# Side-chain replacements in a minibinder against nuclear transport factor 2

The site on nuclear transport factor 2 from Blepharisma stoltei posed a problem of mixed chemistry. Its helices set hydrophobic side chains among polar amides, while its glycine-containing loops offered mostly backbone. A 68-residue helical minibinder had to cover the nonpolar surface without leaving buried polar groups unpaired.

Target sequence: MADINTLGLQFAQFYYNGFQTNRESLRVLFNADSMLTFESDQFKGADAIIGKFHSLTAQSIVHHILTLDVQPSTTPGSMIILITGQLQMDQDAPLKFSQVFHLIPSGGSYICTNILFRLNLG

Starting binder sequence: SEREKFLELFKNLVKAMARMMVKSAKSKEEAREILEKSREQYERNLEDPDYLEAALEALDEVEEELNQ

Predicted complex (target, then binder):
């Protein structure tokens, strides 16, 4: 049965596994209008976003989801996903993070129009 | 393997996305049009044959659900 919570979970699992093992594969999630806020930096478009992902220098980045919340947004079929969790870069101590995705139906699939990522440092 | 696990996650995501999109369809005809548009999009955009196969299998499974 289709529901937004199932899609949100499947999206997050694909996203974080792809981020760990095959960042180029995440390019299909973005178009020219997609925007990423990564800490204080902003990137627009699939090339810039994927370029940022490739620029991260840690040899291993592993995400663990602690909470996941999904709400429909104003466009039919679209949704906002909020994740809190822990990430571990290499052998460093895990860091808490928050991440937001906005997904819309587009062209027979979904496009992530907005991604925000913030380490919870303080 | 990590590749096999990732392909499985991809297939599951494609199924979840397709189910959500066809849930919004007003008829089985519209749902089939959505699935056909999805096939064309993946055929155009996915260069890796294993990813394309996974996506098309996912869409076939969703279309079969529609036919029940």
């Amino acid at each position: 049965m289709a529901d937004i919570n199932t899609l949100g979970l499947q999206f997050a699992q694909f996203y974080y596994n792809g981020f760990q093992t095959n960042r180029e594969s995440l390019r299909v999630l973005f178009n020219a209008d997609s925007m990423l806020t990564f800490e204080s930096d902003q990137f627009k478009g699939a090339d810039a976003i994927i370029g940022k992902f490739h620029s991260l220098t840690a040899q291993s980045i592993v995400h663990h989801i602690l909470t996941l919340d999904v709400q429909p947004s104003t466009t039919p079929g679209s949704m906002i996903i909020l994740i809190t969790g822990q990430l571990q870069m290499d052998q460093d101590a895990p860091l808490k993070f928050s991440q937001v995705f906005h997904l819309i139906p587009s062209g027979g699939s979904y496009i992530c129009t907005n991604i925000l990522f913030r380490l919870n440092l303080g | 393997s990590e590749r096999e696990k990732f392909l499985e996650l991809f297939k599951n995501l494609v199924k979840a996305m397709a189910r959500m999109m066809v849930k919004s369809a007003k008829s089985k005809e519209e749902a089939r049009e959505i699935l056909e548009k999805s096939r064309e999009q993946y055929e155009r955009n996915l260069e890796d044959p294993d990813y394309l196969e996974a996506a098309l299998e996912a869409l076939d499974e969703v279309e079969e659900e529609l036919n029940q």

All structures and outcomes here were computed, and none was measured in a laboratory. Each candidate was built from the best design so far, called the reference, and compared with it. Replaced residues always belonged to the binder.

## E2->Q + S24->M + K37->R

In the starting binder, E2 grazed target T21 and S24 had no stable partner, both on helix 1. K37 on helix 2 lay against target G107. The three replacements were predicted to make the binder bind better, and this candidate became the reference.

Q2 settled against target T21, M24 reached target P76, G77 and P105, and R37 stayed on target G107. Binder Q41 also gained a hydrogen bond to the target's G108 backbone. Methionine covering the proline rings was a plausible contributor, although no replacement was tested alone.

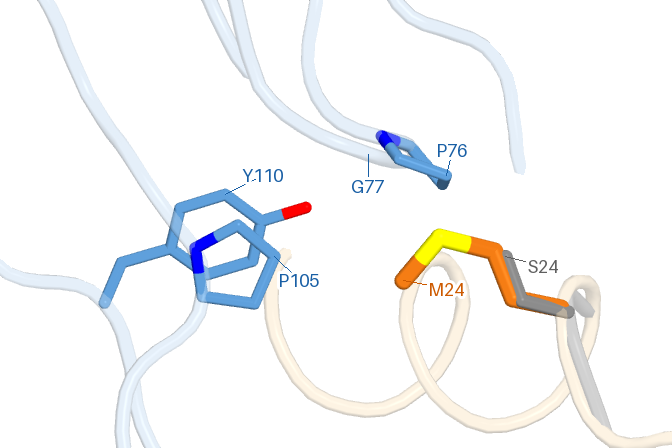
S24->M, with the old side chain in gray, the new one in orange and target P76, G77, P105 and Y110 in blue. Dashes in these pictures mark polar contacts in a single prediction; only those that persist from model to model count as bonds in the text.

## R37->T + S38->Q

On helix 2, R37 rested on target G107, and S38 hydrogen-bonded to the target's G108 backbone. With both replacements in place, the binder was expected to bind far worse, and the reference stood.

T37 hardly reached target G107. Q38 kept the backbone bond, but binder Q41 lost its hold on target G108, and binder M21 shifted from target S109 to P105. The longer glutamine may have crowded this loop, or the missing arginine may have loosened it.

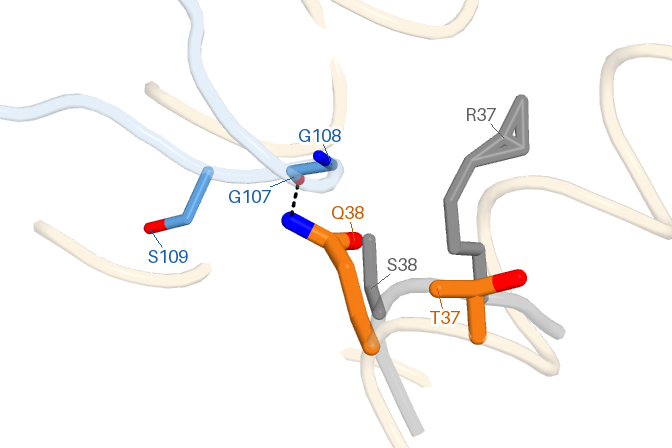
R37->T + S38->Q beside target G107, G108 and S109.

## R19->E + M20->F + M21->R

On helix 1, R19 touched target A2, M20 lay among target D3, I4, L7 and Y110, and M21 met target G108 and S109. There was reason to expect much weaker binding from these replacements, and they were dropped.

The candidate could not be placed reliably on the target, so no contacts explained the result. A rigid ring and a charge may have fitted poorly where flexible, nonpolar methionines had been.

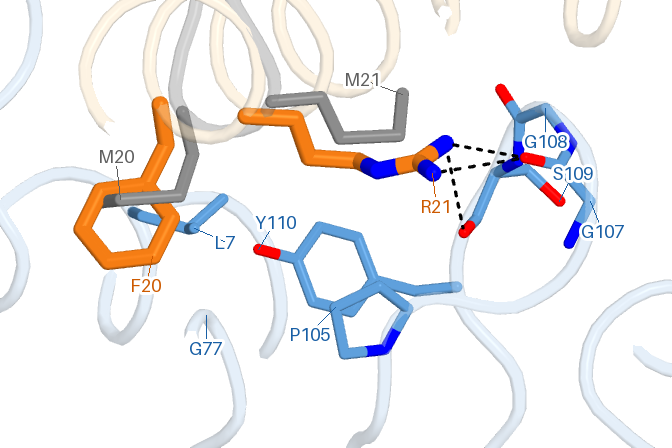
M20->F + M21->R with target L7, G108, S109 and Y110.

## M20->Y + M24->D + R37->L

M20 contacted target D3, I4, L7 and Y110, M24 covered target P76, G77 and P105, and R37 met target G107. The modelling suggested that these replacements hindered recognition, so the reference was retained.

Y20 reached target G77 and M79 but left Y110. D24 found no lasting partner, L37 only brushed target G107 and G108, and binder Q41 lost its backbone bond. Short, charged aspartate probably suited the prolines poorly, though its share of the loss was unresolved.

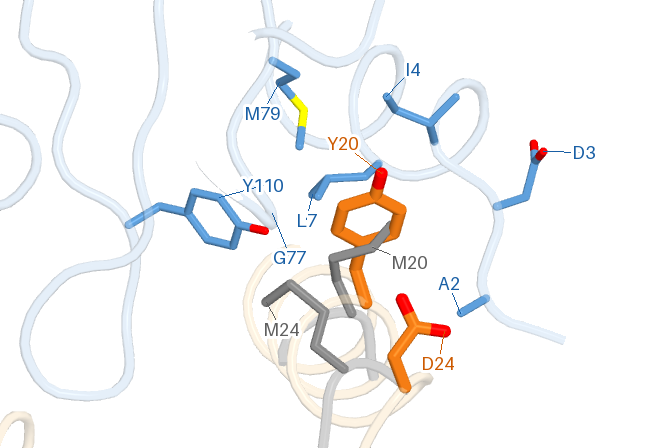
M20->Y + M24->D with target I4, L7, G77, M79 and Y110.

## L13->E + Y51->F

L13, midway along helix 1, nestled against target Q10, F11 and F14, while Y51 on helix 3 skimmed target N22 and S25. Once both were replaced, the binder was predicted to grip far more loosely, and the candidate was set aside.

The binder adopted a different pose, with E13 on target L7 and F51 on target D3. The cost of burying a carboxylate against aromatic rings was the likeliest cause.

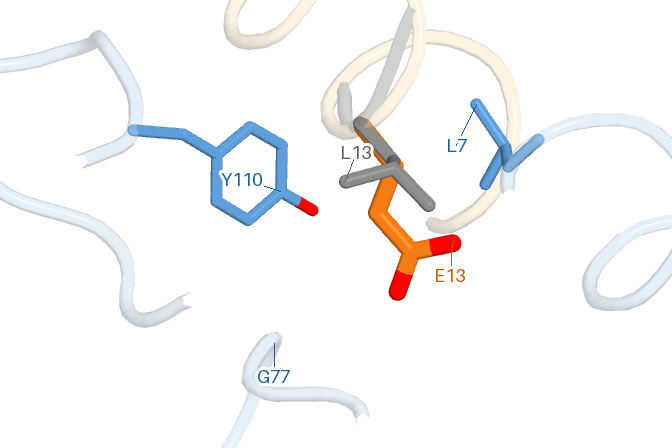
L13->E with target L7, G77 and Y110, the old binder laid onto the new pose.

## L9->Q + F10->L

On helix 1, L9 lay across target Q13, F14 and N17, and F10 leaned on target F14. Together, the replacements left predicted binding essentially where it was, and neither was kept.

Q9 hydrogen-bonded to target N17, and L10 still met target F14. Binder Y42 gained packing against target S109, while binder Q2 and F6 lost target T21 and N17, respectively. The new amide pairing may have offset the lost packing.

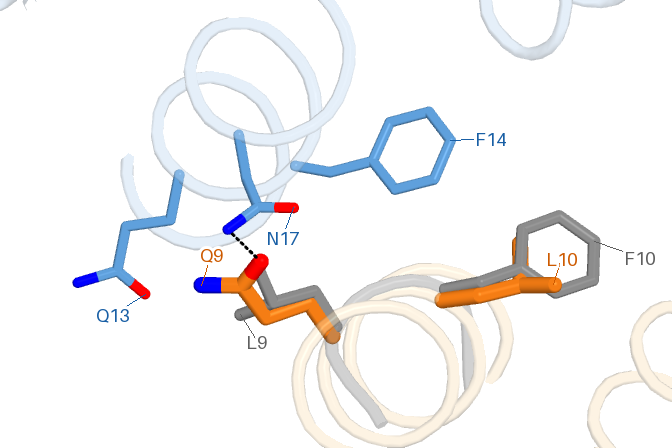
L9->Q + F10->L beside target Q13, F14 and N17.

## K5->R + M17->Y

K5 on helix 1 scarcely reached target N17, whereas M17 sat against target L7 and Y110. The pair of replacements was computed to make the binder bind far worse, and was discarded.

No dependable pose emerged to explain the loss. A bulky tyrosine may have been unable to fit the space that methionine filled, but it was not tested alone.

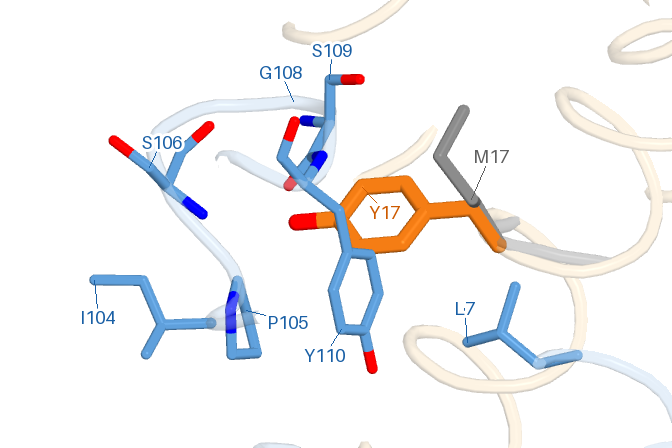
M17->Y with target L7, P105, S109 and Y110, the variant laid onto the earlier design's pose.

## L9->S

This replacement changed only L9, which spanned target Q13, F14 and N17. With serine in place, the binder was predicted to bind worse, so leucine stayed.

S9 made only glancing contact with target F14 and N17. It was probably too short either to pack like leucine or to hydrogen-bond as glutamine had.

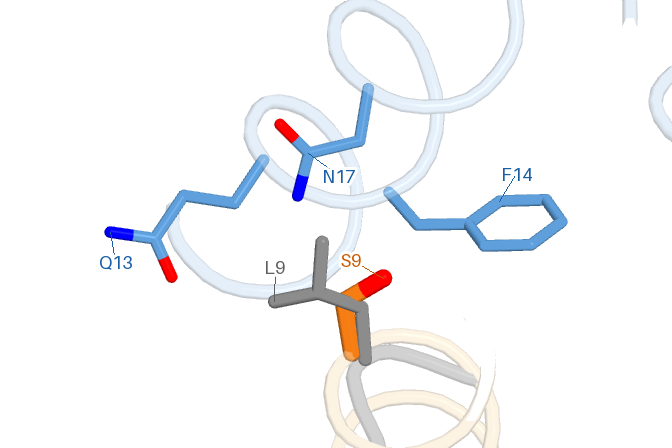
L9->S beside target Q13, F14 and N17.

## F10->Y + M20->I + Q41->R

F10 touched target F14, M20 touched target D3, I4, L7 and Y110, and Q41 on helix 2 bonded to the target's G108 backbone. The calculation gave reason to expect much weaker binding, and the reference held.

Y10 kept target F14, but I20 lost target Y110. R41 bonded to the target's S106 backbone instead and lay against G107. Isoleucine's shorter reach or the rearranged loop contacts could have been responsible.

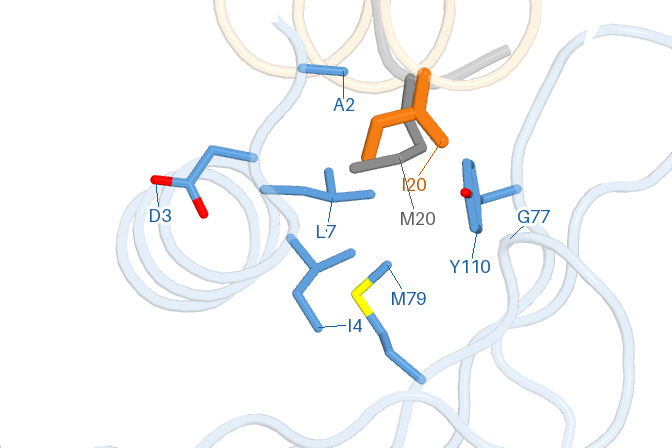
M20->I with target D3, I4, L7 and Y110.

## L13->V + A16->V

L13 faced target Q10, F11 and F14, and A16, a helical turn away, sat close against target L7 and Q10. The model suggested that the two valines severely hindered recognition, and neither was carried forward.

The pose changed, putting V13 on target L7, G77 and Y110, and V16 on target S109 and Y110. Beta-branched valine may have underfilled the leucine's space, overfilled the alanine's, or both.

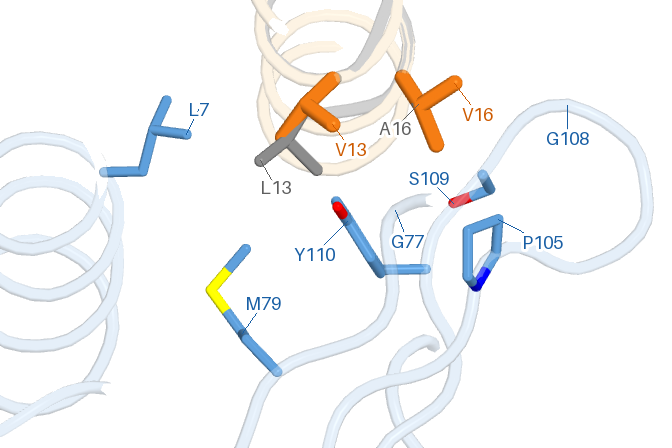
L13->V + A16->V with target L7, G77, S109 and Y110, the old binder laid onto the new pose.

## L9->A + F10->M + R19->E

L9 contacted target Q13, F14 and N17, F10 shared target F14, and R19 met target A2. Once all three were replaced, the binder was expected to grip about as tightly as the reference, which stayed unchanged.

A9 retained only target F14, which M10 also touched, and E19 still met target A2. Position 19 appeared to tolerate charge reversal, pointing to the two methionine replacements as the likelier trouble in R19->E + M20->F + M21->R.

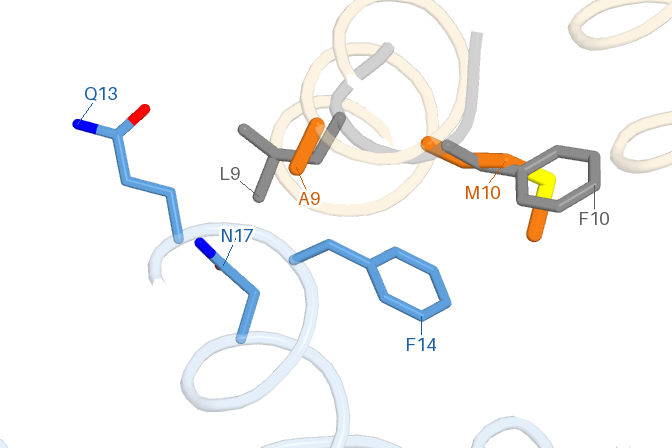
L9->A + F10->M beside target Q13, F14 and N17.

## K23->G

K23, near the end of helix 1, rested against target A2. Replacing it with glycine pushed predicted binding upward, and this candidate became the reference.

G23 had no persistent target contact, so the contacts did not explain the gain. Removing a long, charged side chain may have eased crowding near the target's amino terminus.

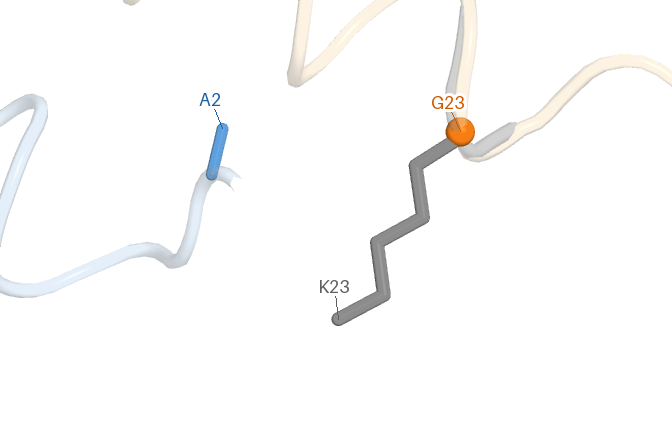
K23->G beside target A2.

## F6->Y + M24->L + S38->T

F6 on helix 1 covered target F14, N17, G18 and S25, M24 lay on target P76 and G77, and S38 bonded to the target's G108 backbone. These replacements were predicted to make the binder bind far worse, and were not kept.

Y6 formed a hydrogen bond to target S25, but L24 retained only target P76. T38 and binder Q41 lost their bonds to target G108, as did binder Y42 to target S109. Disruption along this loop probably outweighed the new bond.

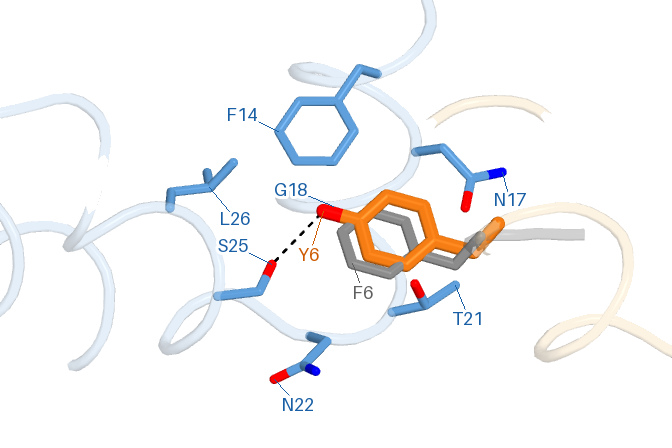
F6->Y with target F14, N17, G18 and S25.

## L9->A

In the current reference, L9 lay against target Q13 and N17. With alanine alone in its place, the binder was expected to bind worse, and leucine was retained.

A9 merely grazed target F14 and N17, suggesting lost packing, as with serine. The earlier neutral result with alanine may have depended on its companion replacements or on the different reference.

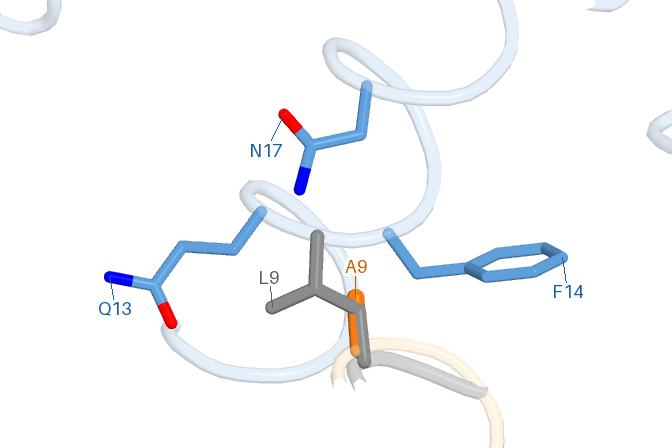
L9->A beside target Q13, F14 and N17.

## F6->L + F10->M

Both binder phenylalanines pressed on target F14, and F6 also reached target N17, G18 and S25. There was reason to expect stronger binding from replacing the pair, and this candidate became the reference.

L6 kept target F14, N17 and G18, and M10 kept target F14. Binder L46, in a loop, gained target V28, and binder Q41 took over from Y42 in hydrogen-bonding to target S109. Slimmer side chains may have let the binder settle more closely.

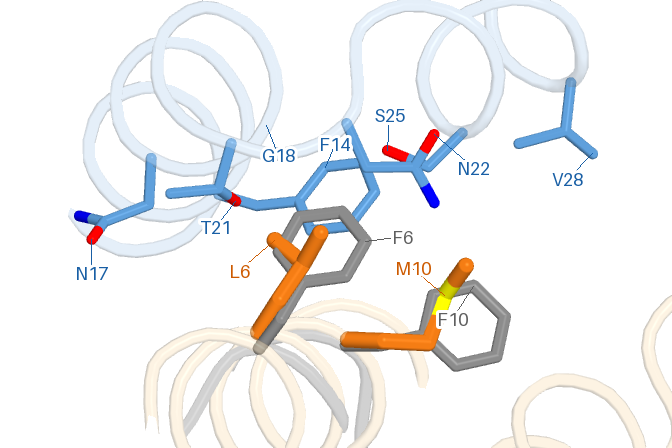
F6->L + F10->M with target F14, N17, G18, S25 and V28.

## M10->F + S38->A

M10 touched target F14, and S38 bonded to the target's G108 backbone. The model suggested that these replacements left recognition about the same, so the reference remained.

F10 met target F14, and A38 lay on target G108 without the bond. The hydrogen bond to target S109 passed back from binder Q41 to Y42. Unless the effects cancelled, small size mattered more than the hydroxyl at position 38, and L6 probably contributed more than M10 to the preceding gain.

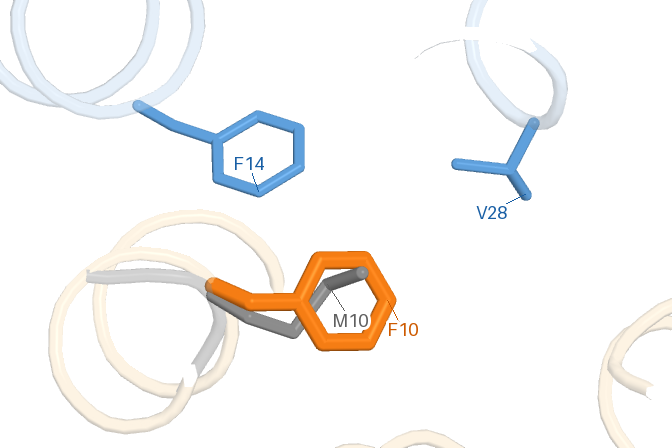
M10->F beside target F14 and V28.

## E2->Q + F6->L + F10->M + K23->G + S24->M + K37->R

The best design overall carried these six replacements. It was predicted to bind far better than the starting binder, with a confidently modelled interface.

Final binder sequence: SQREKLLELMKNLVKAMARMMVGMAKSKEEAREILERSREQYERNLEDPDYLEAALEALDEVEEELNQ

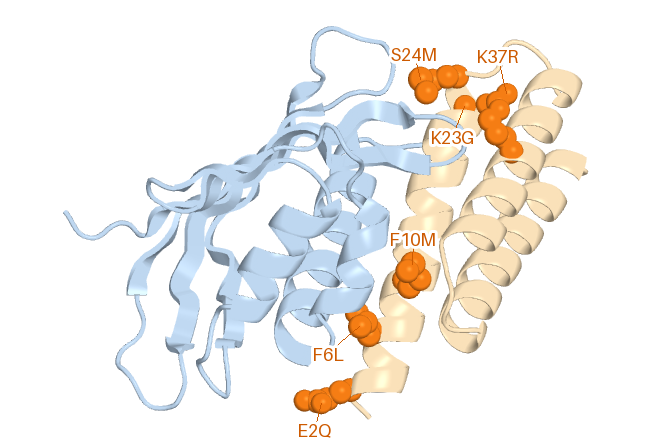
The whole final complex, with the target in pale blue, the binder in pale orange and side chains differing from the start as orange spheres.

The predictions favored a nonpolar face on binder helix 1. L6, L9, M10 and L13 surrounded target F14, A16 fitted against target L7, and flexible M17, M20 and M21 gathered around target Y110. Position 10 accepted several hydrophobic side chains, whereas position 9 generally needed more reach than alanine or serine offered. At the helix end, the favored design had glycine at 23 and methionine at 24, the latter covering target P76 and G77.

Along target G107 to S109, the predictions favored binder R37, a small residue at 38 and a hydrogen-bonding Q41. They disfavored candidates with charge at binder positions 13, 21 or 24, aromatic rings at 17 or 20, beta-branching at 13, 16 or 20, or glutamine or threonine at 38. These warnings all came from combined replacements, so each remained an inference.